# Mutating a nanobody against a Marchantia retrotransposon protein

The target was a retrotransposon Copia-like N-terminal domain-containing protein from Marchantia polymorpha, or possibly one domain of it: MGLAKMEIERFNGKGDFALWRQRMKAILVQMKISKTIDPEAKHAESITAEDKAEMNELAYSTIGLYLGDKVLREVANEKTAIGVWAKL

The binder began as this nanobody: QVQLQESGGGLVQAGGSLRLSCAASGSTSNIIQMGWYRQAPGKEREFVAGIFSTGFTLYADSVKGRFTISRDNDTVYLQMNSLKPEDTAVYYCAALSIEPGETVTFEIYWGQGTQVTVSS

Predicted complex (target, then binder):
């Protein structure tokens, strides 16, 4: 089961953050990279450090697409998907 | 809109190989990932392999080492080697799209599926 279509306003610091976060996580799950934002995640043994870094970069850039410019500036110093996710 | 057309399915003996193709057409510029899912009778559709627009690939554990996903422009291939009866399923191509804007649209497009049957 996956998302057929989801339209999300970019998060600008207002509105229903919990709903935005749930929808964002659902997208990352569908892309098979949601472990990048889960501090409790265990990766399969076959996943290399290079693979984990690539998944993080994909998640980081995807989350950024869903952030408004003001919020993007506030998280600009965060280098990881989990760092951005926690700071929100 | 994105249309996906799969091909390459068929009947093969265990240990054999097949190569699936999926051609994407239409508004393909926002596709961030293409991949393959499969569904055996009485089972839920499951992820098989995906390739991101960056070239990064992901595989289900059950197919690692046997299947290889690759991409040439808007066509994605799944090379399936060392096939087992357990690989019998309808294989579906999927394309994941993110369209930017003030409202960012995530969408999944599906092909019609191609049957793969592996006889023992």
């Amino acid at each position: 089961m996956g998302l057929a279509k989801m339209e999300i306003e970019r998060f600008n610091g207002k509105g229903d953050f919990a709903l935005w976060r749930q929808r964002m996580k659902a997208i990352l799950v569908q892309m098979k990279i949601s472990k990048t934002i889960d501090p409790e995640a265990k990766h399969a043994e076959s996943i290399t450090a290079e693979d984990k870094a690539e998944m993080n970069e994909l998640a980081y850039s995807t989350i950024g697409l869903y952030l408004g410019d003001k919020v993007l500036r506030e998280v600009a110093n965060e280098k990881t998907a989990i760092g951005v996710w926690a700071k929100l | 809109q994105v249309q996906l057309q799969e091909s390459g399915g068929g009947l093969v003996q265990a240990g054999g190989s097949l190569r699936l193709s999926c051609a994407a057409s239409g508004s393909t510029s926002n596709i961030i990932q293409m991949g393959w899912y499969r569904q055996a009778p009485g089972k839920e559709r499951e992820f098989v392999a995906g390739i991101f627009s960056t070239g990064f690939t992901l595989y289900a554990d059950s197919v690692k080492g046997r299947f290889t996903i690759s991409r040439d422009n808007d066509t994605v291939y799944l090379q399936m080697n060392s096939l087992k009866p357990e690989d019998t399923a309808v294989y579906y191509c999927a394309a994941l799209s993110i369209e930017p804007g003030e409202t960012v649209t995530f969408e999944i497009y599906w092909g019609q599926g191609t049957q793969v049957t592996v006889s023992s």

The site had two parts. The nanobody's CDR3 ran alongside the target's N-terminal strand, while CDR1, CDR2 and parts of the framework met a largely helical surface around target Met31 and Leu58. Numbering runs sequentially along each chain, not by an antibody scheme. All structures and effects on binding here were computed predictions, and none was measured. Each candidate was compared with its parent sequence, the best design up to that point.

1. We begin with F56L+T105H+I108H. Binder Phe56 lay against target Asp51, Glu54, Met55 and Leu58, Thr105 against target Lys5 and Glu7, and Ile108 against target Leu3, Ala4 and Gln30. The combination was predicted to weaken binding greatly. No reliable pose emerged, so we can only suspect that disturbing both parts of the site cost too much packing.

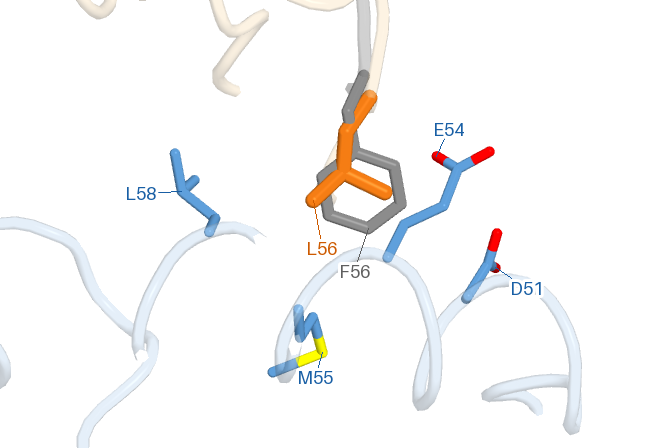
F56L beside target Asp51, Glu54, Met55 and Leu58, with the old side chain gray, the new one orange and target residues blue. In every panel, a dashed line is a polar contact in that particular model; the text follows the consensus of the predictions, so the two can differ.

2. F52L changed a CDR2 ring that rested on target Met31 and Leu58. Predicted binding weakened sharply, and the nanobody could not be placed with confidence. Leucine is also hydrophobic, so this patch probably needed the size or flat face of phenylalanine.

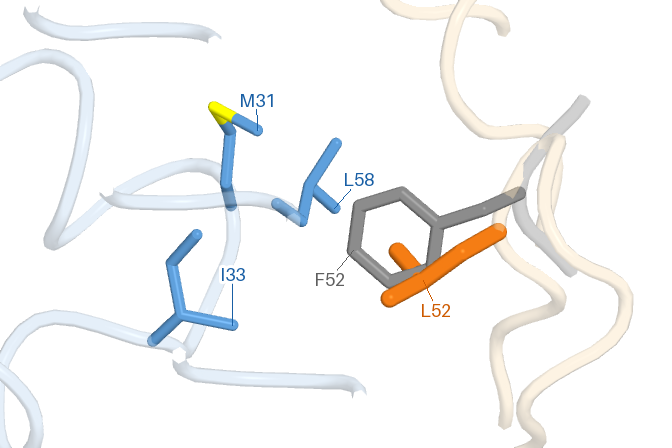
F52L with target Met31, Ile33 and Leu58.

3. In CDR1, I32V shortened a side chain touching target Met31. Predicted binding stayed about level, and the parent sequence was kept. Valine only grazed Met31, while binder Phe52 picked up target Ile33, suggesting that the extra carbon contributed little.

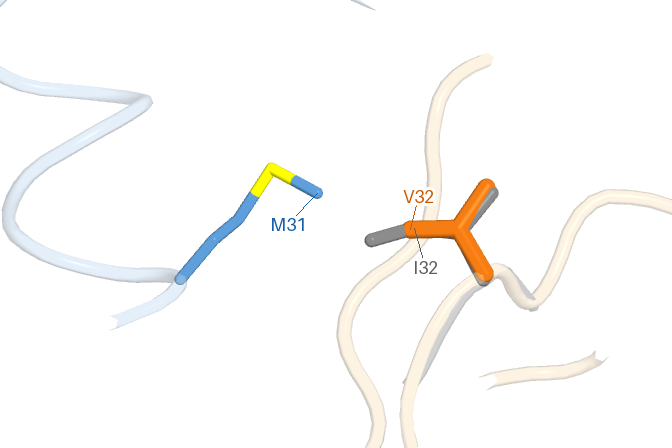
I32V next to target Met31.

4. L58I altered the binder's own Leu58, a CDR2 residue leaning on target Lys32. This made little difference to predicted binding and was not retained. Isoleucine still met Lys32, apparently doing the same job. Binder Phe52 reached target Ile33 and binder Glu102 formed a salt bridge with target Arg10, without evident benefit.

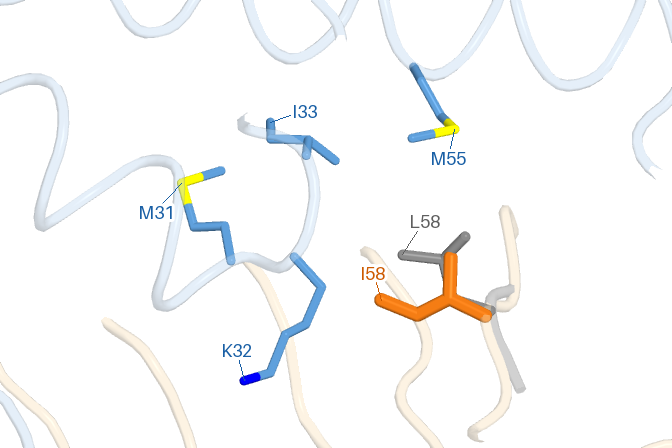
L58I among target Met31, Lys32, Ile33 and Met55.

5. F56V+E102T+V104A changed the ring on the target's Asp51 to Leu58 helix and two CDR3 residues. Glu102 paired backbones with target Arg10, and Val104 did so with target Ile8 while touching Arg10 and Tyr66. The candidate was predicted to bind far more weakly. Its pose was uncertain, though the smaller side chains at 56 and 104 may have left hydrophobic surface uncovered.

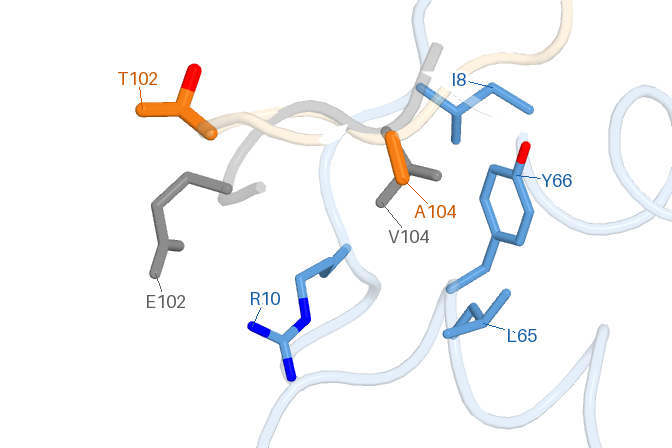
V104A and E102T, overlaid on the parent pose, near target Ile8, Arg10, Leu65 and Tyr66.

6. Next came L58R+T103D+F106N. Binder Leu58 touched target Lys32, Thr103 touched target Glu7, and Phe106 nestled among target Leu3, Ile27 and Gln30 while pairing backbones with Met6. A large predicted weakening followed, with no dependable pose. Like charges near Lys32 and Glu7, or loss of the ring, could each have been responsible.

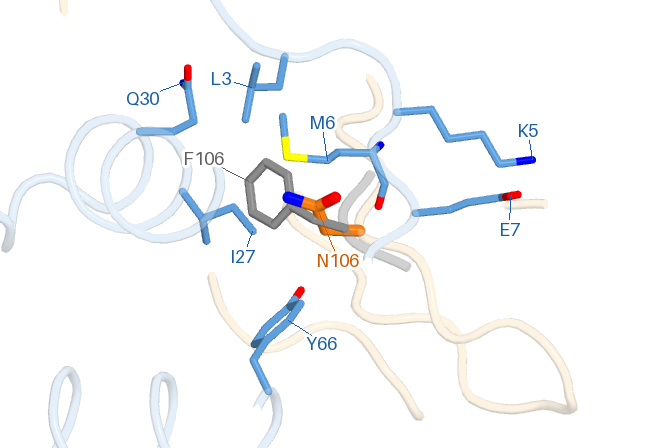
F106N, overlaid on the parent pose, near target Leu3, Met6, Ile27 and Gln30.

7. T105L replaced the CDR3 threonine lying across target Lys5 and Glu7. Binding was predicted to be essentially unchanged, so the parent sequence stood. Leucine touched the same residues, and its greater hydrophobicity seemed to add nothing beside these charged side chains.

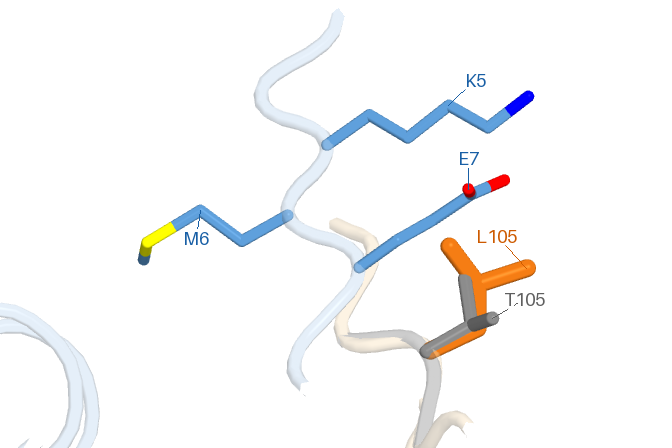
T105L alongside target Lys5, Met6 and Glu7.

8. G101M+T103L+E107D lay entirely in CDR3, where Gly101 brushed target Arg10, Thr103 met target Glu7, and Glu107 met target Lys5. These mutations were predicted to strengthen binding, and the candidate became the parent sequence. Leu103 now spanned target Glu7, Ile8 and Glu9, and Asp107 stayed on Lys5. The backbone of Met101 hydrogen-bonded to Arg10, as did that of binder Glu102, though no longer backbone to backbone. Broader coverage of the strand may have helped, but no single mutation can take the credit.

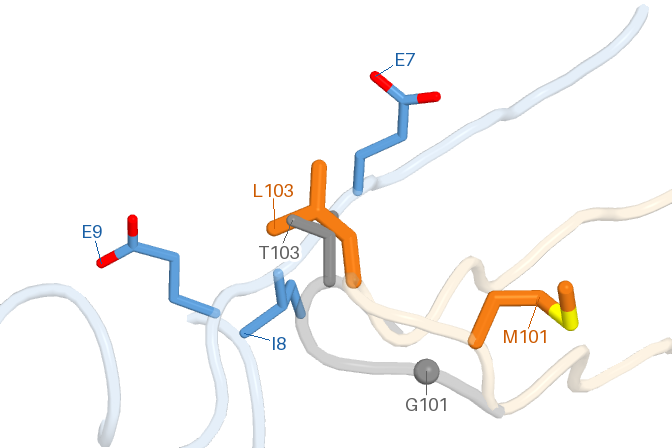
T103L and G101M with target Glu7, Ile8 and Glu9.

9. In F52I+L96V+E102D, the old Phe52 covered target Met31, Ile33 and Leu58, Leu96 of CDR3 met target Gln30 and Met31, and the Glu102 backbone bonded to target Arg10. Predicted binding was much weaker, and no trustworthy pose was found. Losing the Phe52 ring echoed candidate 2, although the other mutations may also have hurt.

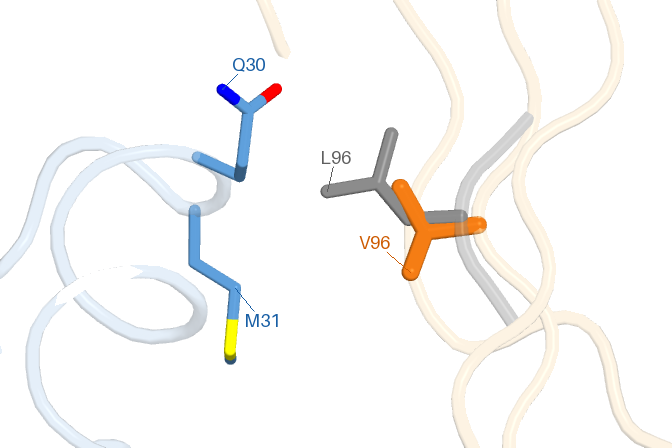
L96V, overlaid on the parent pose, beside target Gln30 and Met31.

10. Now consider L58I+L103T+V104I. Binder Leu58 touched target Lys32 and Met55, Leu103 covered target Glu7 through Glu9, and Val104 sat against target Arg10 and Tyr66. Together they were predicted to weaken binding severely. Ile58 kept only Lys32, and Thr103 only Glu7. Ile104 added target Leu65, but binder Ile98 lost Tyr66. The lost packing plausibly outweighed the gain, with the larger Ile104 perhaps displacing Ile98.

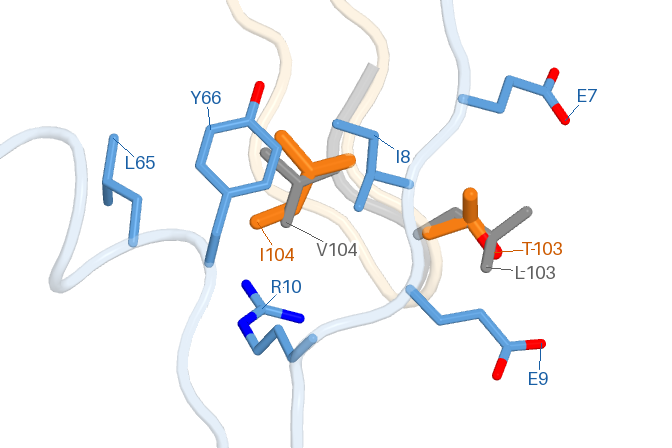
V104I and L103T with target Glu7 through Arg10, Leu65 and Tyr66.

11. I108T changed a CDR3 residue that paired backbones with target Ala4 and rested on Gln30. Stronger binding was predicted, and the mutation joined the parent sequence. Thr108 lost that backbone bond and only skimmed target Leu3 and Gln30, while framework Tyr37 recovered a hydrogen bond to Gln30 seen in the starting design. A smaller residue may have let its neighbors settle, but the contacts do not clearly explain the gain.

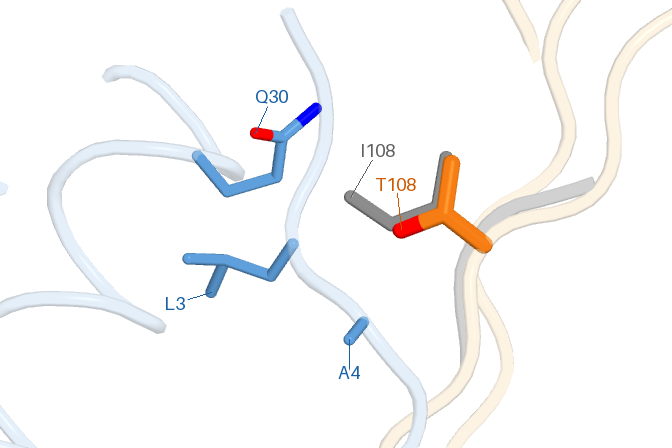
I108T near target Leu3, Ala4 and Gln30.

12. T105L returned on this parent sequence, with Thr105 still against target Lys5 and Glu7. This time it was predicted to weaken binding drastically, leaving the pose unresolved. The contacts offer no explanation, but comparison with candidate 7 suggests that the intervening CDR3 mutations changed what the position tolerated.

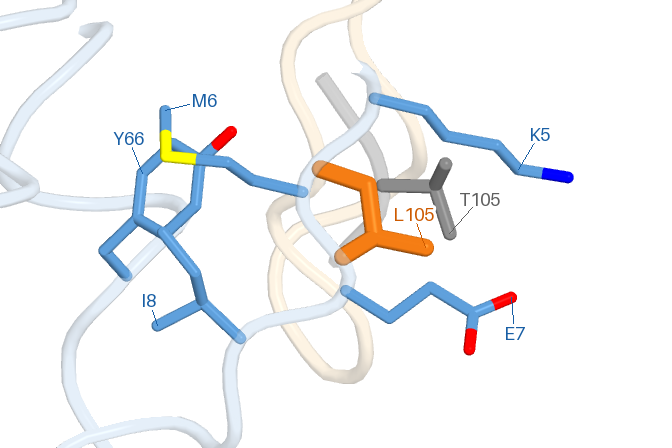
T105L, overlaid on the parent pose, near target Lys5 through Ile8 and Tyr66.

13. F56K put a positive charge where the binder's ring had covered target Asp51, Glu54, Met55 and Leu58. The prediction was for far weaker binding, with no convincing placement. Despite the nearby acids, this stretch of helix seemed to prefer a broad nonpolar face to a complementary charge.

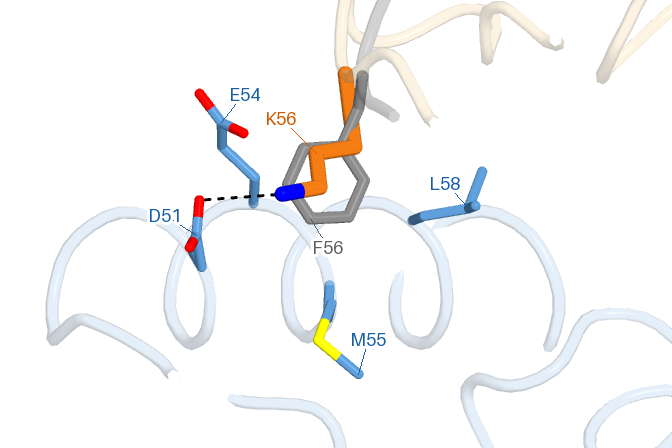
F56K facing target Asp51, Glu54, Met55 and Leu58.

14. E102N shortened and neutralized the CDR3 residue whose backbone bonded to target Arg10. Predicted binding weakened steeply, and the pose became uncertain. Asparagine could offer the same backbone bond, so glutamate may have mattered through attraction to Arg10 or through the shape of the loop.

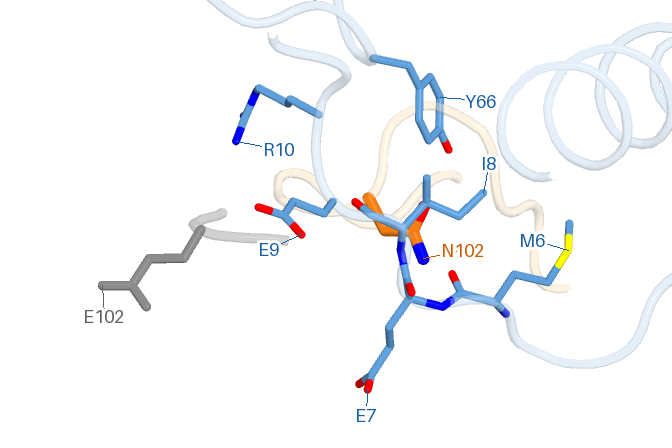
E102N, overlaid on the parent pose, near target Met6 through Arg10 and Tyr66.

15. F106Q exchanged the CDR3 ring among target Leu3, Met6, Ile27 and Gln30 for an amide. It was predicted to weaken binding by a wide margin and gave no reliable complex. A flexible polar side chain was probably a poor fit for this mostly hydrophobic pocket.

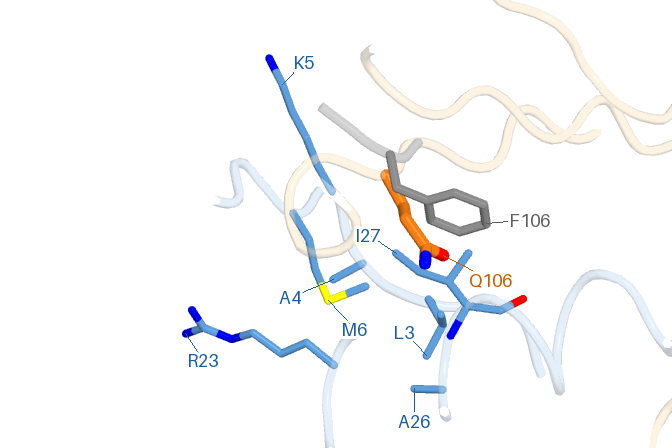
F106Q, overlaid on the parent pose, near target Leu3, Met6, Ala26 and Ile27.

16. F106Y added a hydroxyl to that same ring, amid the same target residues. Here too, predicted binding was far weaker and the placement doubtful. Aromaticity alone was apparently insufficient, perhaps because the pocket had neither room nor a hydrogen-bond partner for the hydroxyl.

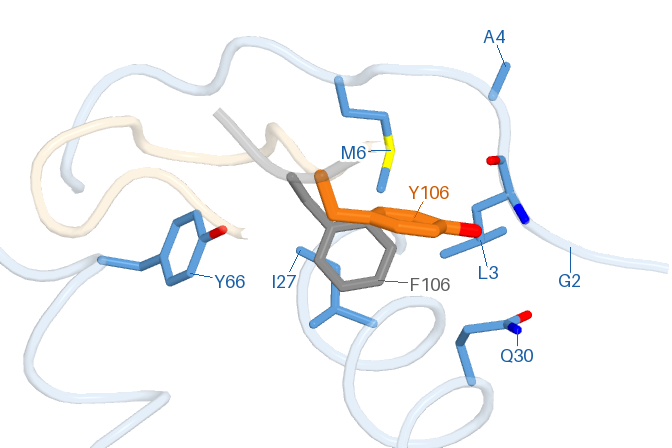
F106Y, overlaid on the parent pose, near target Leu3, Met6, Ile27 and Gln30.

17. F56L+V104E+D107R changed Phe56 on the target helix, Val104 against target Arg10 and Tyr66, and Asp107 against target Lys5. The set was predicted to weaken binding greatly, and no pose could be trusted. Possible causes included the missing ring, a charge at a packing position, and repulsion between Arg107 and Lys5.

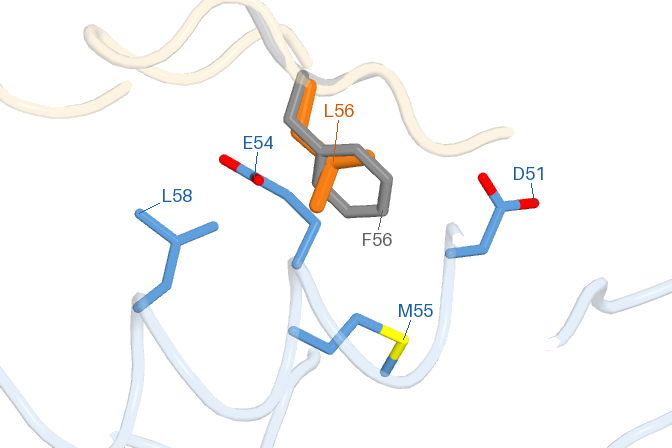
F56L, overlaid on the parent pose, beside target Asp51, Glu54, Met55 and Leu58.

The best design overall was candidate 11, carrying G101M+T103L+E107D+I108T. It was predicted to bind far more strongly than the starting nanobody, with moderate confidence in the modelled interface.

Its sequence was: QVQLQESGGGLVQAGGSLRLSCAASGSTSNIIQMGWYRQAPGKEREFVAGIFSTGFTLYADSVKGRFTISRDNDTVYLQMNSLKPEDTAVYYCAALSIEPMELVTFDTYWGQGTQVTVSS

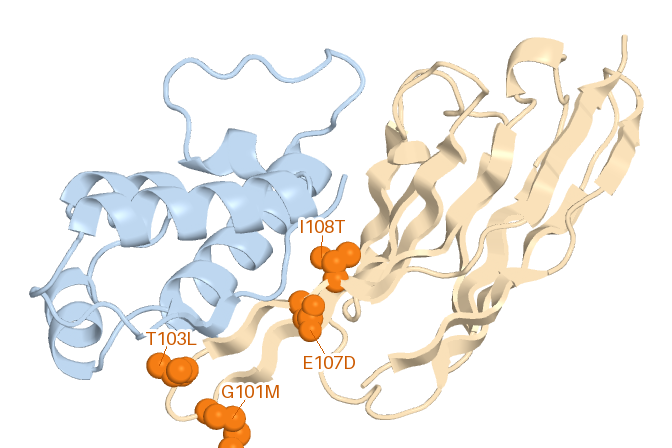
The final complex, with the target pale blue, the binder pale orange and side chains that differ from the start as orange spheres.

So what did this target want? Along its N-terminal strand, the predictions favored a CDR3 that paired backbones through Val104 and Phe106, with phenylalanine filling the pocket by target Leu3, Met6 and Ile27. They favored glutamate at binder position 102 near target Arg10, threonine at 105 and 108, and Met101, Leu103 and Asp107 as a group. On the helices, they favored phenylalanine at binder positions 52 and 56, spread over the target's methionine and leucine side chains.

Conservative aliphatic swaps at binder positions 32 and 58 were tolerated in the starting design. The predictions argued against replacing the rings at 52, 56 or 106, even with tyrosine at 106, and against trading the acid at 102 for asparagine. They also warned, at position 105, against assuming that a mutation harmless in one parent sequence would stay harmless in another.